# A nanobody against a DUF5679 domain-containing protein

Target, a DUF5679 domain-containing protein from an unclassified Parcubacteria group: MPEIEALCMTCKHDDEAQGKKNMTNVRIEESDGRYSARGDCPDCGSNMFKFMSEGDAKEFAEEAEIEIESGDDE

Starting nanobody (VHH), numbered sequentially along the chain: QVQLVESGGGLVQAGGSLRLSCAASGFTFSTAAVAWYRQAPGKEREWVAAINPAGSYTRYADSVKGRFTISRDNAKNTVYLQMNSLKPEDTAVYYCNVFAFESGYAPEEYWGQGTQVTVSA

Structure prediction before any mutation:
Amino acid sequence: MPEIEALCMTCKHDDEAQGKKNMTNVRIEESDGRYSARGDCPDCGSNMFKFMSEGDAKEFAEEAEIEIESGDDE
Amino acid sequence: QVQLVESGGGLVQAGGSLRLSCAASGFTFSTAAVAWYRQAPGKEREWVAAINPAGSYTRYADSVKGRFTISRDNAKNTVYLQMNSLKPEDTAVYYCNVFAFESGYAPEEYWGQGTQVTVSA
């Protein structure tokens, strides 16, 4: 199962993990040629975000069998 | 535009209590992670407390555990810091800090302008 580690802003002061968590409910988004992952912190449920390269984003989406979403109307 | 406005600071005697508020506007508050920081004169800004978007997960610096309580009211776009058993070493400017998560955008960090808390012996 592919994983994406990102910083949880709520947990970042936790001494054990320093806020680094593997996000859950991952969605991959593309906007103006920029790729990112969004998900939830497994411990506290806070929103999580990580910029990704195009290659990493497409590789994750293929492995996880999800579509890359367009967020560009913002 | 994003605004964070802290209030509730003031002068209080040691052992007293204050309740700080941070009123937010201009972003989707219910998705934001919120923290309180404080800065005493001549010292680095230090983290005090954090709360998740739902208000169900809280963390505190060791120096304030058992005395301070962070909470939020998402209907009022406001975060609170209840400060009890105040000590002179709690004297500082208190700031709220927000990471806003908007669809289609990277998260953005915002800071309020701060509210002064002064605890006299």
């Amino acid at each position: 199962m592919p994983e994406i580690e990102a910083l949880c802003m709520t947990c970042k002061h936790d001494d054990e993990a320093q806020g680094k968590k593997n996000m859950t409910n991952v969605r991959i988004e593309e906007s103006d040629g920029r790729y990112s992952a969004r998900g939830d912190c497994p411990d506290c449920g806070s929103n999580m975000f990580k910029f990704m390269s195009e290659g990493d984003a497409k590789e994750f989406a293929e492995e996880a069998e999800i579509e890359i979403e367009s967020g560009d109307d913002e | 535009q994003v605004q964070l406005v802290e209030s509730g600071g003031g002068l209080v005697q040691a052992g007293g209590s204050l309740r700080l508020s941070c009123a937010a506007s201009g972003f989707t508050f219910s998705t934001a992670a919120v923290a309180w920081y404080r800065q005493a004169p001549g010292k680095e800004r230090e983290w005090v407390a954090a709360i998740n978007p739902a208000g169900s997960y809280t963390r505190y610096a060791d120096s304030v555990k058992g005395r301070f309580t962070i909470s939020r009211d998402n209907a009022k776009n406001t975060v609170y810091l209840q400060m009890n058993s105040l000590k002179p070493e709690d004297t500082a400017v208190y700031y709220c800090n927000v990471f806003a998560f908007e669809s289609g955008y990277a998260p953005e960090e915002y800071w309020g302008q701060g509210t002064q808390v002064t605890v006299s012996a």

Both the structures and the binding outcomes below are computed, not measured, so every effect on binding is a prediction.

## CDR3 over M9 and the target's phenylalanines

What does one added hydroxyl do in F99Y? The baseline, meaning the best design so far, is at first the starting nanobody. Its F99 sits in CDR3 and rests against the target's M9, in a loop.

The substitution is predicted to be harmless, with computed binding about level, so F99 stays in the baseline. Y99 keeps M9 and adds an H-bond to the target's K12, while the binder's Y37 loses its H-bond to the target's H13. One polar contact gained for one lost may be why little changes.

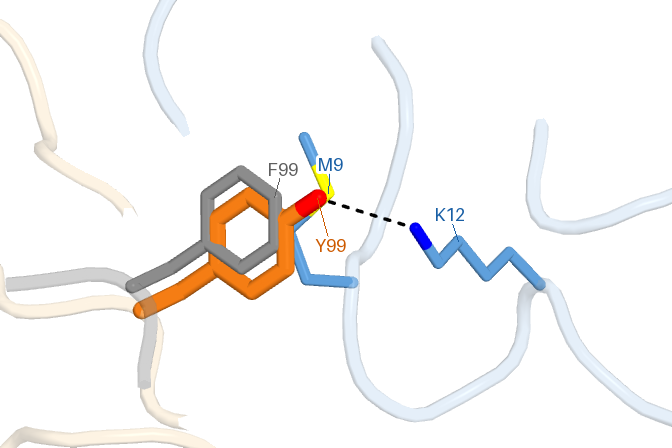
Close-up of F99Y, with the old side chain gray, the new one orange and the target's M9 and K12 blue. Dashes in these pictures mark polar contacts in a single prediction; the text goes by what most predictions agree on, which may be fewer bonds.

How much does a single methyl group matter in A106G? In the baseline, A106 of CDR3 lies against F49 and F51, both on a strand of the target.

Computed binding goes down, and A106 is kept. The variant's interface is not modelled confidently, so its contacts can't be read. Glycine has no side chain to offer two aromatic rings, which is a likely reason for the loss.

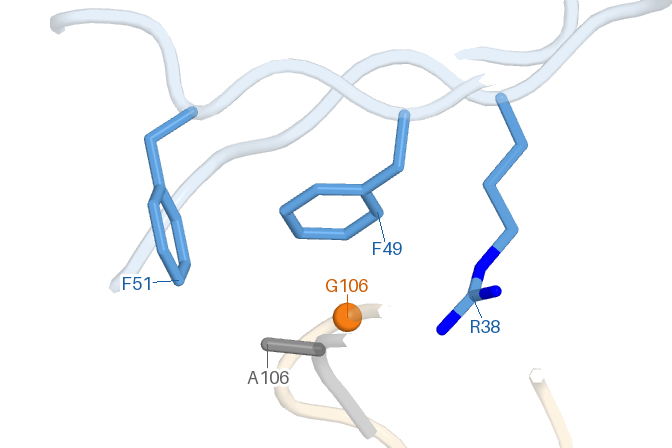
Close-up of A106G beside the target's R38, F49 and F51.

## CDR1 at the center, CDR3 at the acidic loop

What if a small residue and a short polar one both grow, in A33I + S103R? A33, in CDR1, touches only the target's M9. S103, in CDR3, just grazes the target's R38 and E74.

Together these are predicted to be helpful, and both join the baseline. I33 now reaches M9, T10 and S46. R103 forms a salt bridge with the target's D73, an H-bond to the backbone of S70 and a contact with E74. Greater hydrophobic reach and a positive charge near acidic residues both plausibly contribute, but the pair can't be separated.

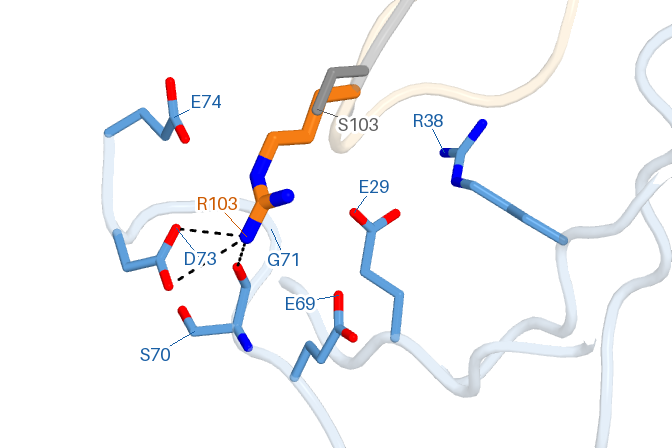
Close-up of S103R near the target's E29, R38, E69, S70, G71, D73 and E74.

Can leucine stand in for two quite different residues, in I33L + N52L? I33 packs against the target's M9, T10 and S46, while N52 in CDR2 touches C44 and H-bonds to its backbone.

Computed binding drops sharply, and the baseline keeps I33 and N52. No contacts can be read with confidence here either. Leucine at 52 can't replace asparagine's side-chain H-bond, which may be part of the cost; the share due to I33L is unknown.

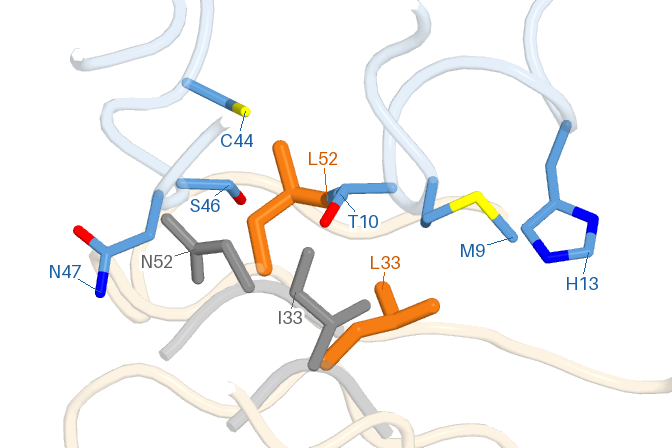
Close-up of I33L and N52L near the target's M9, T10, H13, C44, S46 and N47.

## CDR2 along S46, N47 and C44

What does an amide side chain do where a proline sat, in P53N? P53, in CDR2, rests on the target's S46 and makes no H-bond.

The substitution is predicted to be helpful, and N53 enters the baseline. Its side chain H-bonds to the backbone of the target's N47 and touches both S46 and N47. Nearby, the backbone of the binder's T31 also regains an H-bond to N47. The likely gain is a polar side chain that can pair with exposed target backbone, as proline's can't.

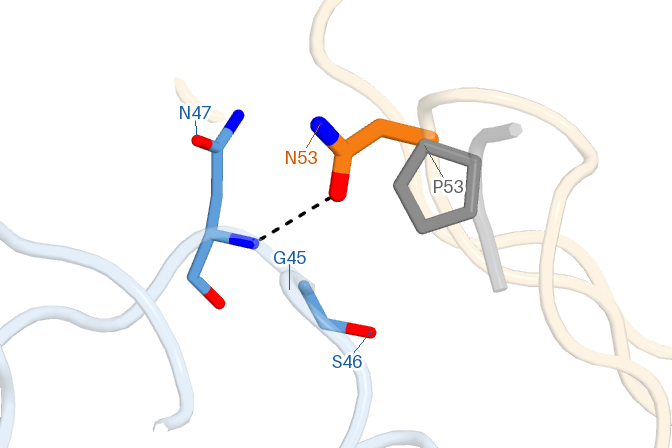
Close-up of P53N beside the target's G45, S46 and N47.

How does CDR2 fare with two smaller side chains, in N53G + R59S? N53 holds the backbone of the target's N47, and R59 forms a salt bridge with D14 on the target's helix.

Computed binding goes down, so N53 and R59 remain. G53 has no steady contact with the target, and S59 only brushes T10 and D14. The T31 backbone H-bond to N47 disappears too. Losing an H-bonding side chain and a positive charge fits the result, though neither loss is isolated.

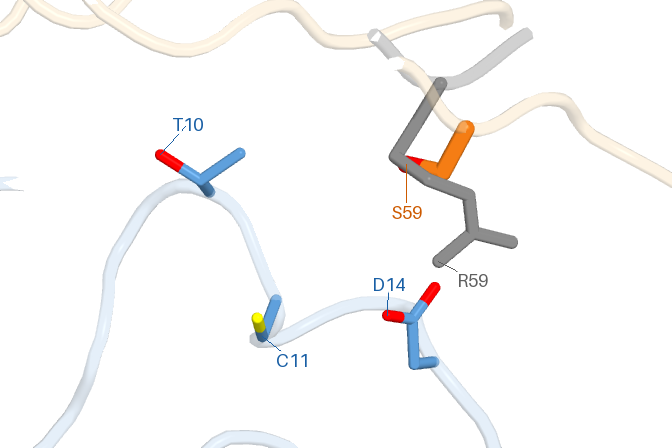
Close-up of R59S near the target's T10, C11 and D14.

What happens when an aromatic residue leaves CDR2 and a hydroxyl returns to CDR3, in Y57N + F99Y? Y57 packs against the target's T10 and C44, and F99 against M9.

The pair is predicted to be helpful, and both substitutions are carried forward. N57 gives up T10 but H-bonds to the backbone of C44 while still touching that residue. Y99 stays on M9, this time without the H-bond to K12. The new polar contact at 57 is a plausible source of the gain. F99Y alone was about neutral on an earlier baseline, which hints at Y57N without proving it.

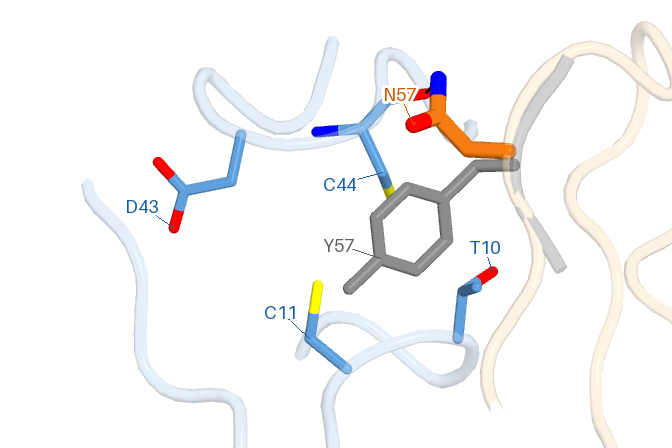
Close-up of Y57N near the target's T10, C11, D43 and C44.

## CDR2 and CDR3 changed together

Does an aromatic ring at 57 pay off alongside a larger residue at 106, in N57F + A106V? N57 H-bonds to the backbone of the target's C44, and A106 packs against F49 and F51.

This variant is predicted to be very harmful, and the baseline is unchanged. F57 touches T10 and C44 but has no polar group to replace the lost H-bond. V106 keeps F51 and loses F49, so extra bulk brings no extra contact there. Either change could be responsible.

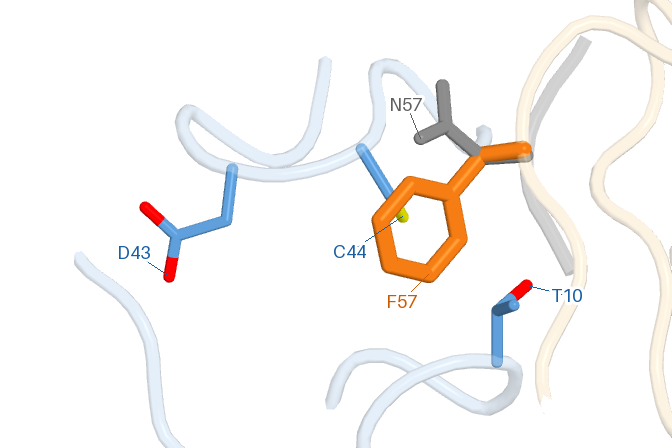
Close-up of N57F near the target's T10, D43 and C44.

What if CDR2 gains a hydroxyl while CDR3 loses a methyl, in A50T + A106G? A50 packs against the target's T10, and A106 again sits on F49 and F51.

Computed binding falls, and both alanines stay. T50 still packs against T10, whereas G106 merely skims the two phenylalanines. The binder's G104 also loses its backbone H-bond to the target's E29. The thinner contact at 106 is the likelier cause, since A106G alone was also unfavorable, but A50T is not cleared.

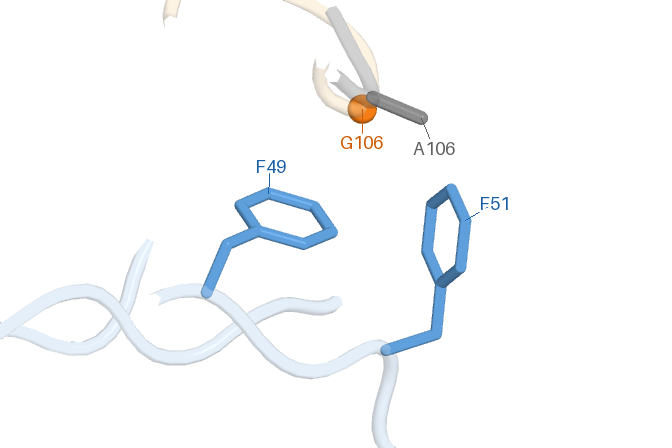
Close-up of A106G beside the target's F49 and F51.

How do two neighbors in CDR3 respond to R103H + G104S? The side chain of R103 H-bonds to the backbone of the target's S70, and the backbone of G104 H-bonds to E29, on a strand.

The outcome is predicted to be harmful, so R103 and G104 are retained. H103 finds an H-bond to the backbone of G71 and packs there, but S104 loses the bond to E29 and only grazes R38 and D72. Histidine is mostly uncharged at neutral pH, a probable handicap beside acidic residues. The two effects remain entangled.

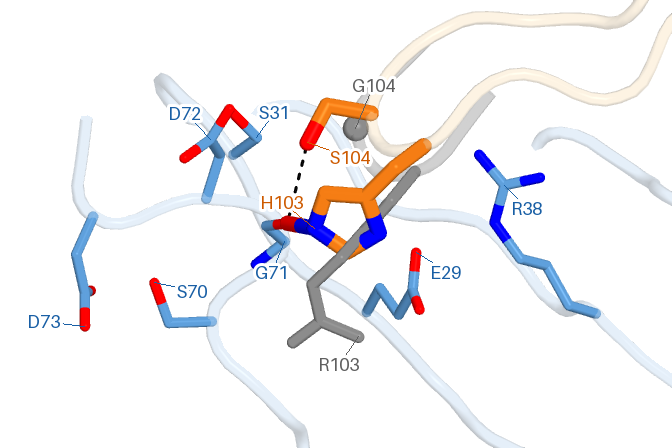
Close-up of R103H and G104S near the target's E29, S31, R38, S70, G71, D72 and D73.

## CDR1, the base of CDR2 and the end of CDR3

What do two quiet positions contribute in T31N + I51A? T31, in CDR1, uses its backbone to H-bond to the target's N47. I51, in CDR2, barely reaches T10.

Computed binding goes up, and N31 and A51 join the baseline. Yet N31 makes the same backbone H-bond, and A51 has the same faint contact with T10. The one listed gain is elsewhere, where R103 now packs against D73. These contacts don't clearly explain the improvement, nor which substitution brings it.

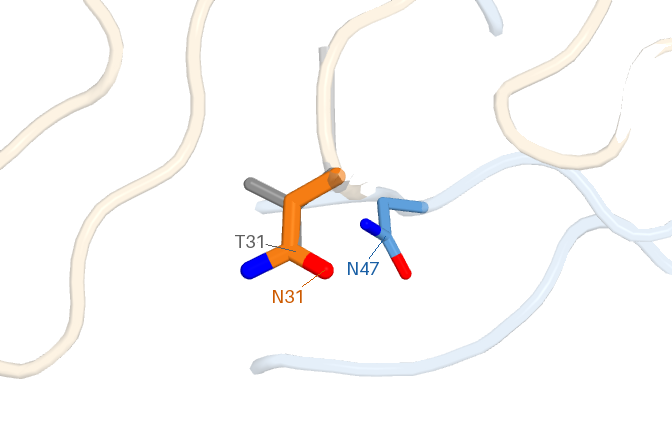
Close-up of T31N beside the target's N47.

Can a long, flexible side chain replace a rigid one in P107M? P107, near the end of CDR3, packs against the target's F49.

The substitution is predicted to be helpful, and M107 is carried forward. It holds F49 and also reaches M9, widening the hydrophobic contact, which probably accounts for the gain. Y99 regains its H-bond to K12, and R59 packs against D14 again. Some contacts are given up: I33 and R59 leave T10, and R103 loses an H-bond to the backbone of D73.

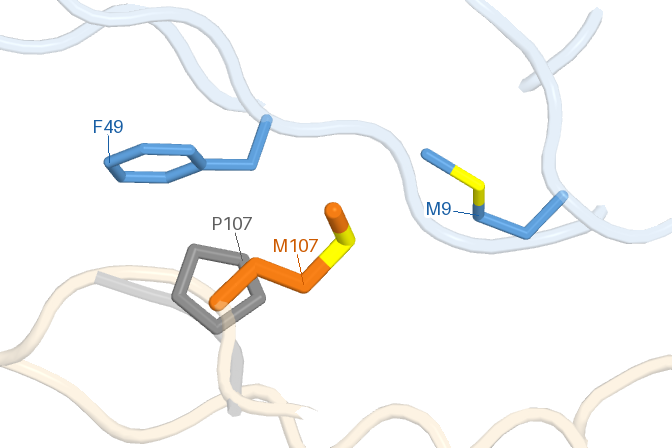
Close-up of P107M beside the target's M9 and F49.

What if 51 becomes large again while 103 loses its charge, in A51L + R103Q? A51 scarcely touches the target's T10; R103 H-bonds to the backbone of S70 and packs against G71.

Computed binding drops steeply, and A51 and R103 stay. L51 gains nothing over alanine at T10. Q103 only skims E29 and G71, and the G104 backbone H-bond to E29 is lost. Glutamine is polar but neutral, so the missing positive charge may matter, though L51 could share the blame.

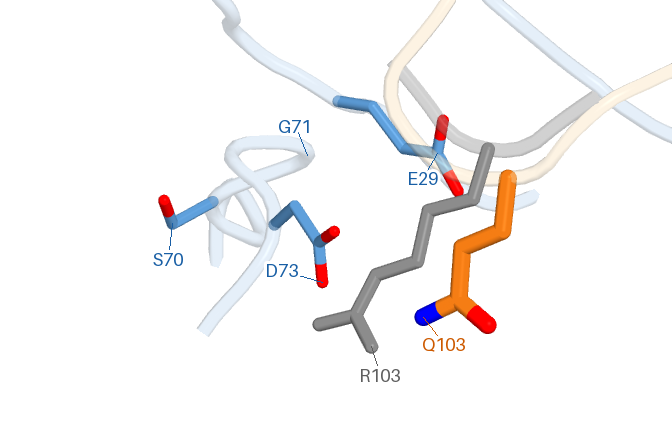
Close-up of R103Q near the target's E29, S70, G71 and D73.

## CDR3 at E29, CDR2 at N47

Is there room for a side chain in G104Q? G104 contributes only its backbone, through the H-bond to the target's E29.

The substitution is predicted to be very harmful, and glycine remains. Q104 loses that H-bond and just brushes D72. Next door, R103 lets go of both S70 and G71. A bulkier side chain probably disturbs this close stretch of CDR3; new contacts from I33 and R59 to T10 don't make up for it.

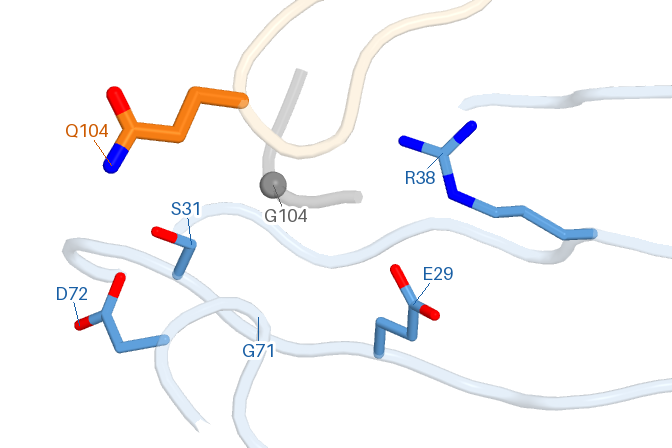
Close-up of G104Q near the target's E29, S31, R38, G71 and D72.

Is any small polar residue enough at 53, as in N53S? The side chain of N53 H-bonds to the backbone of the target's N47.

Computed binding falls a long way, so N53 stays. S53 has no steady contact with the target, although I33 picks up T10. Serine is polar but shorter than asparagine, and that lost reach is the likely problem.

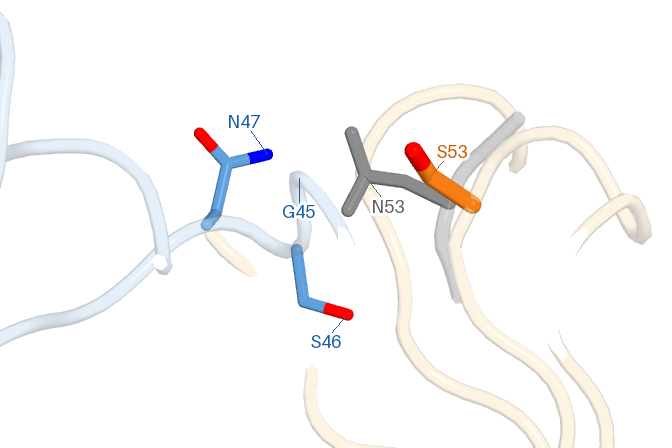
Close-up of N53S beside the target's G45, S46 and N47.

And when serine sits at both ends of the site, in N53S + R103S? N53 holds the backbone of N47, while R103 holds the backbone of S70 and packs against G71.

This, too, is predicted to be very harmful, and neither serine is adopted. The interface isn't modelled confidently, so the new contacts are unknown. N53S alone was already very unfavorable, which leaves the share due to R103S open.

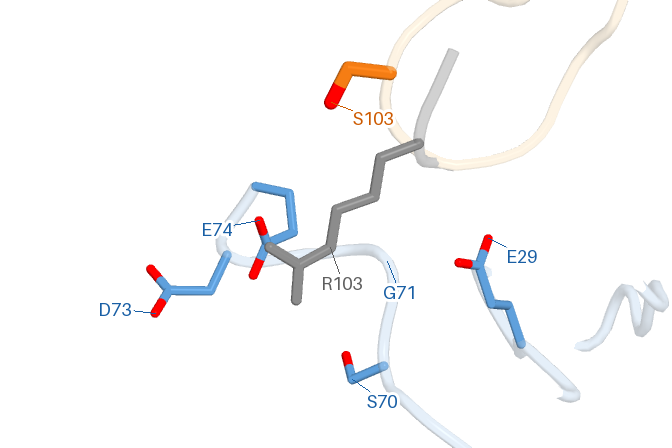
Close-up of R103S near the target's E29, S70, G71, D73 and E74.

## The complete interface

The baseline left standing is the overall best, and its predicted binding is far better than the start's. It carries T31N, A33I, I51A, P53N, Y57N, F99Y, S103R and P107M.

Best design: QVQLVESGGGLVQAGGSLRLSCAASGFTFSNAIVAWYRQAPGKEREWVAAANNAGSNTRYADSVKGRFTISRDNAKNTVYLQMNSLKPEDTAVYYCNVYAFERGYAMEEYWGQGTQVTVSA

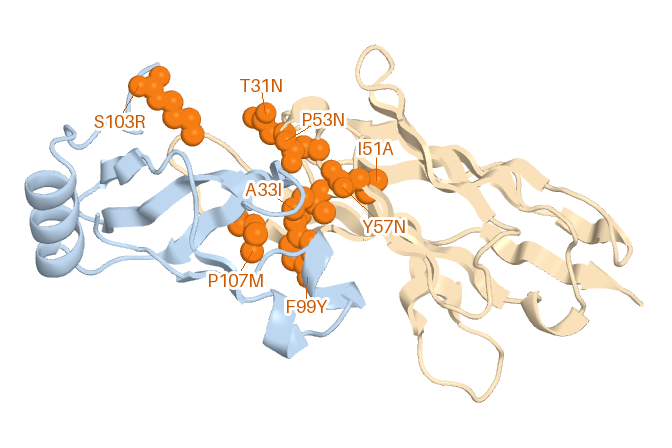
The whole complex, with the target pale blue, the binder pale orange and the side chains that differ from the start shown as orange spheres.

## What this target wants from a binder

The predictions favor a hydrophobic center with polar contacts around it. Toward M9 and F49, they favor a long, flexible hydrophobic residue at 107 and a branched one at 33, though I33 arrived with R103. A106 suits F49 and F51: glycine is unfavorable alone, and valine fails in a pair. Tyrosine at 99 is tolerated and can reach K12.

In CDR2, asparagine is the recurring choice. At 53 it outperforms proline and serine in single changes, apparently because it reaches the backbone of N47. At 57 and 52 it H-bonds to the backbone of C44, but the evidence there comes from paired changes. R59 offers a positive charge to D14, again tested only in a pair.

At the acidic loop, the predictions favor arginine at 103. Histidine, glutamine and serine all appear in weaker variants, always with a second substitution. Next to it, 104 should stay glycine, since glutamine alone is very unfavorable and the backbone H-bond to E29 goes with it.

The things to avoid are side chains that fill space but give up an H-bond, short polar stand-ins at 53, and bulk at 104. Positions 31 and 51 are less clear: asparagine and alanine help as a pair, for reasons the contacts don't show.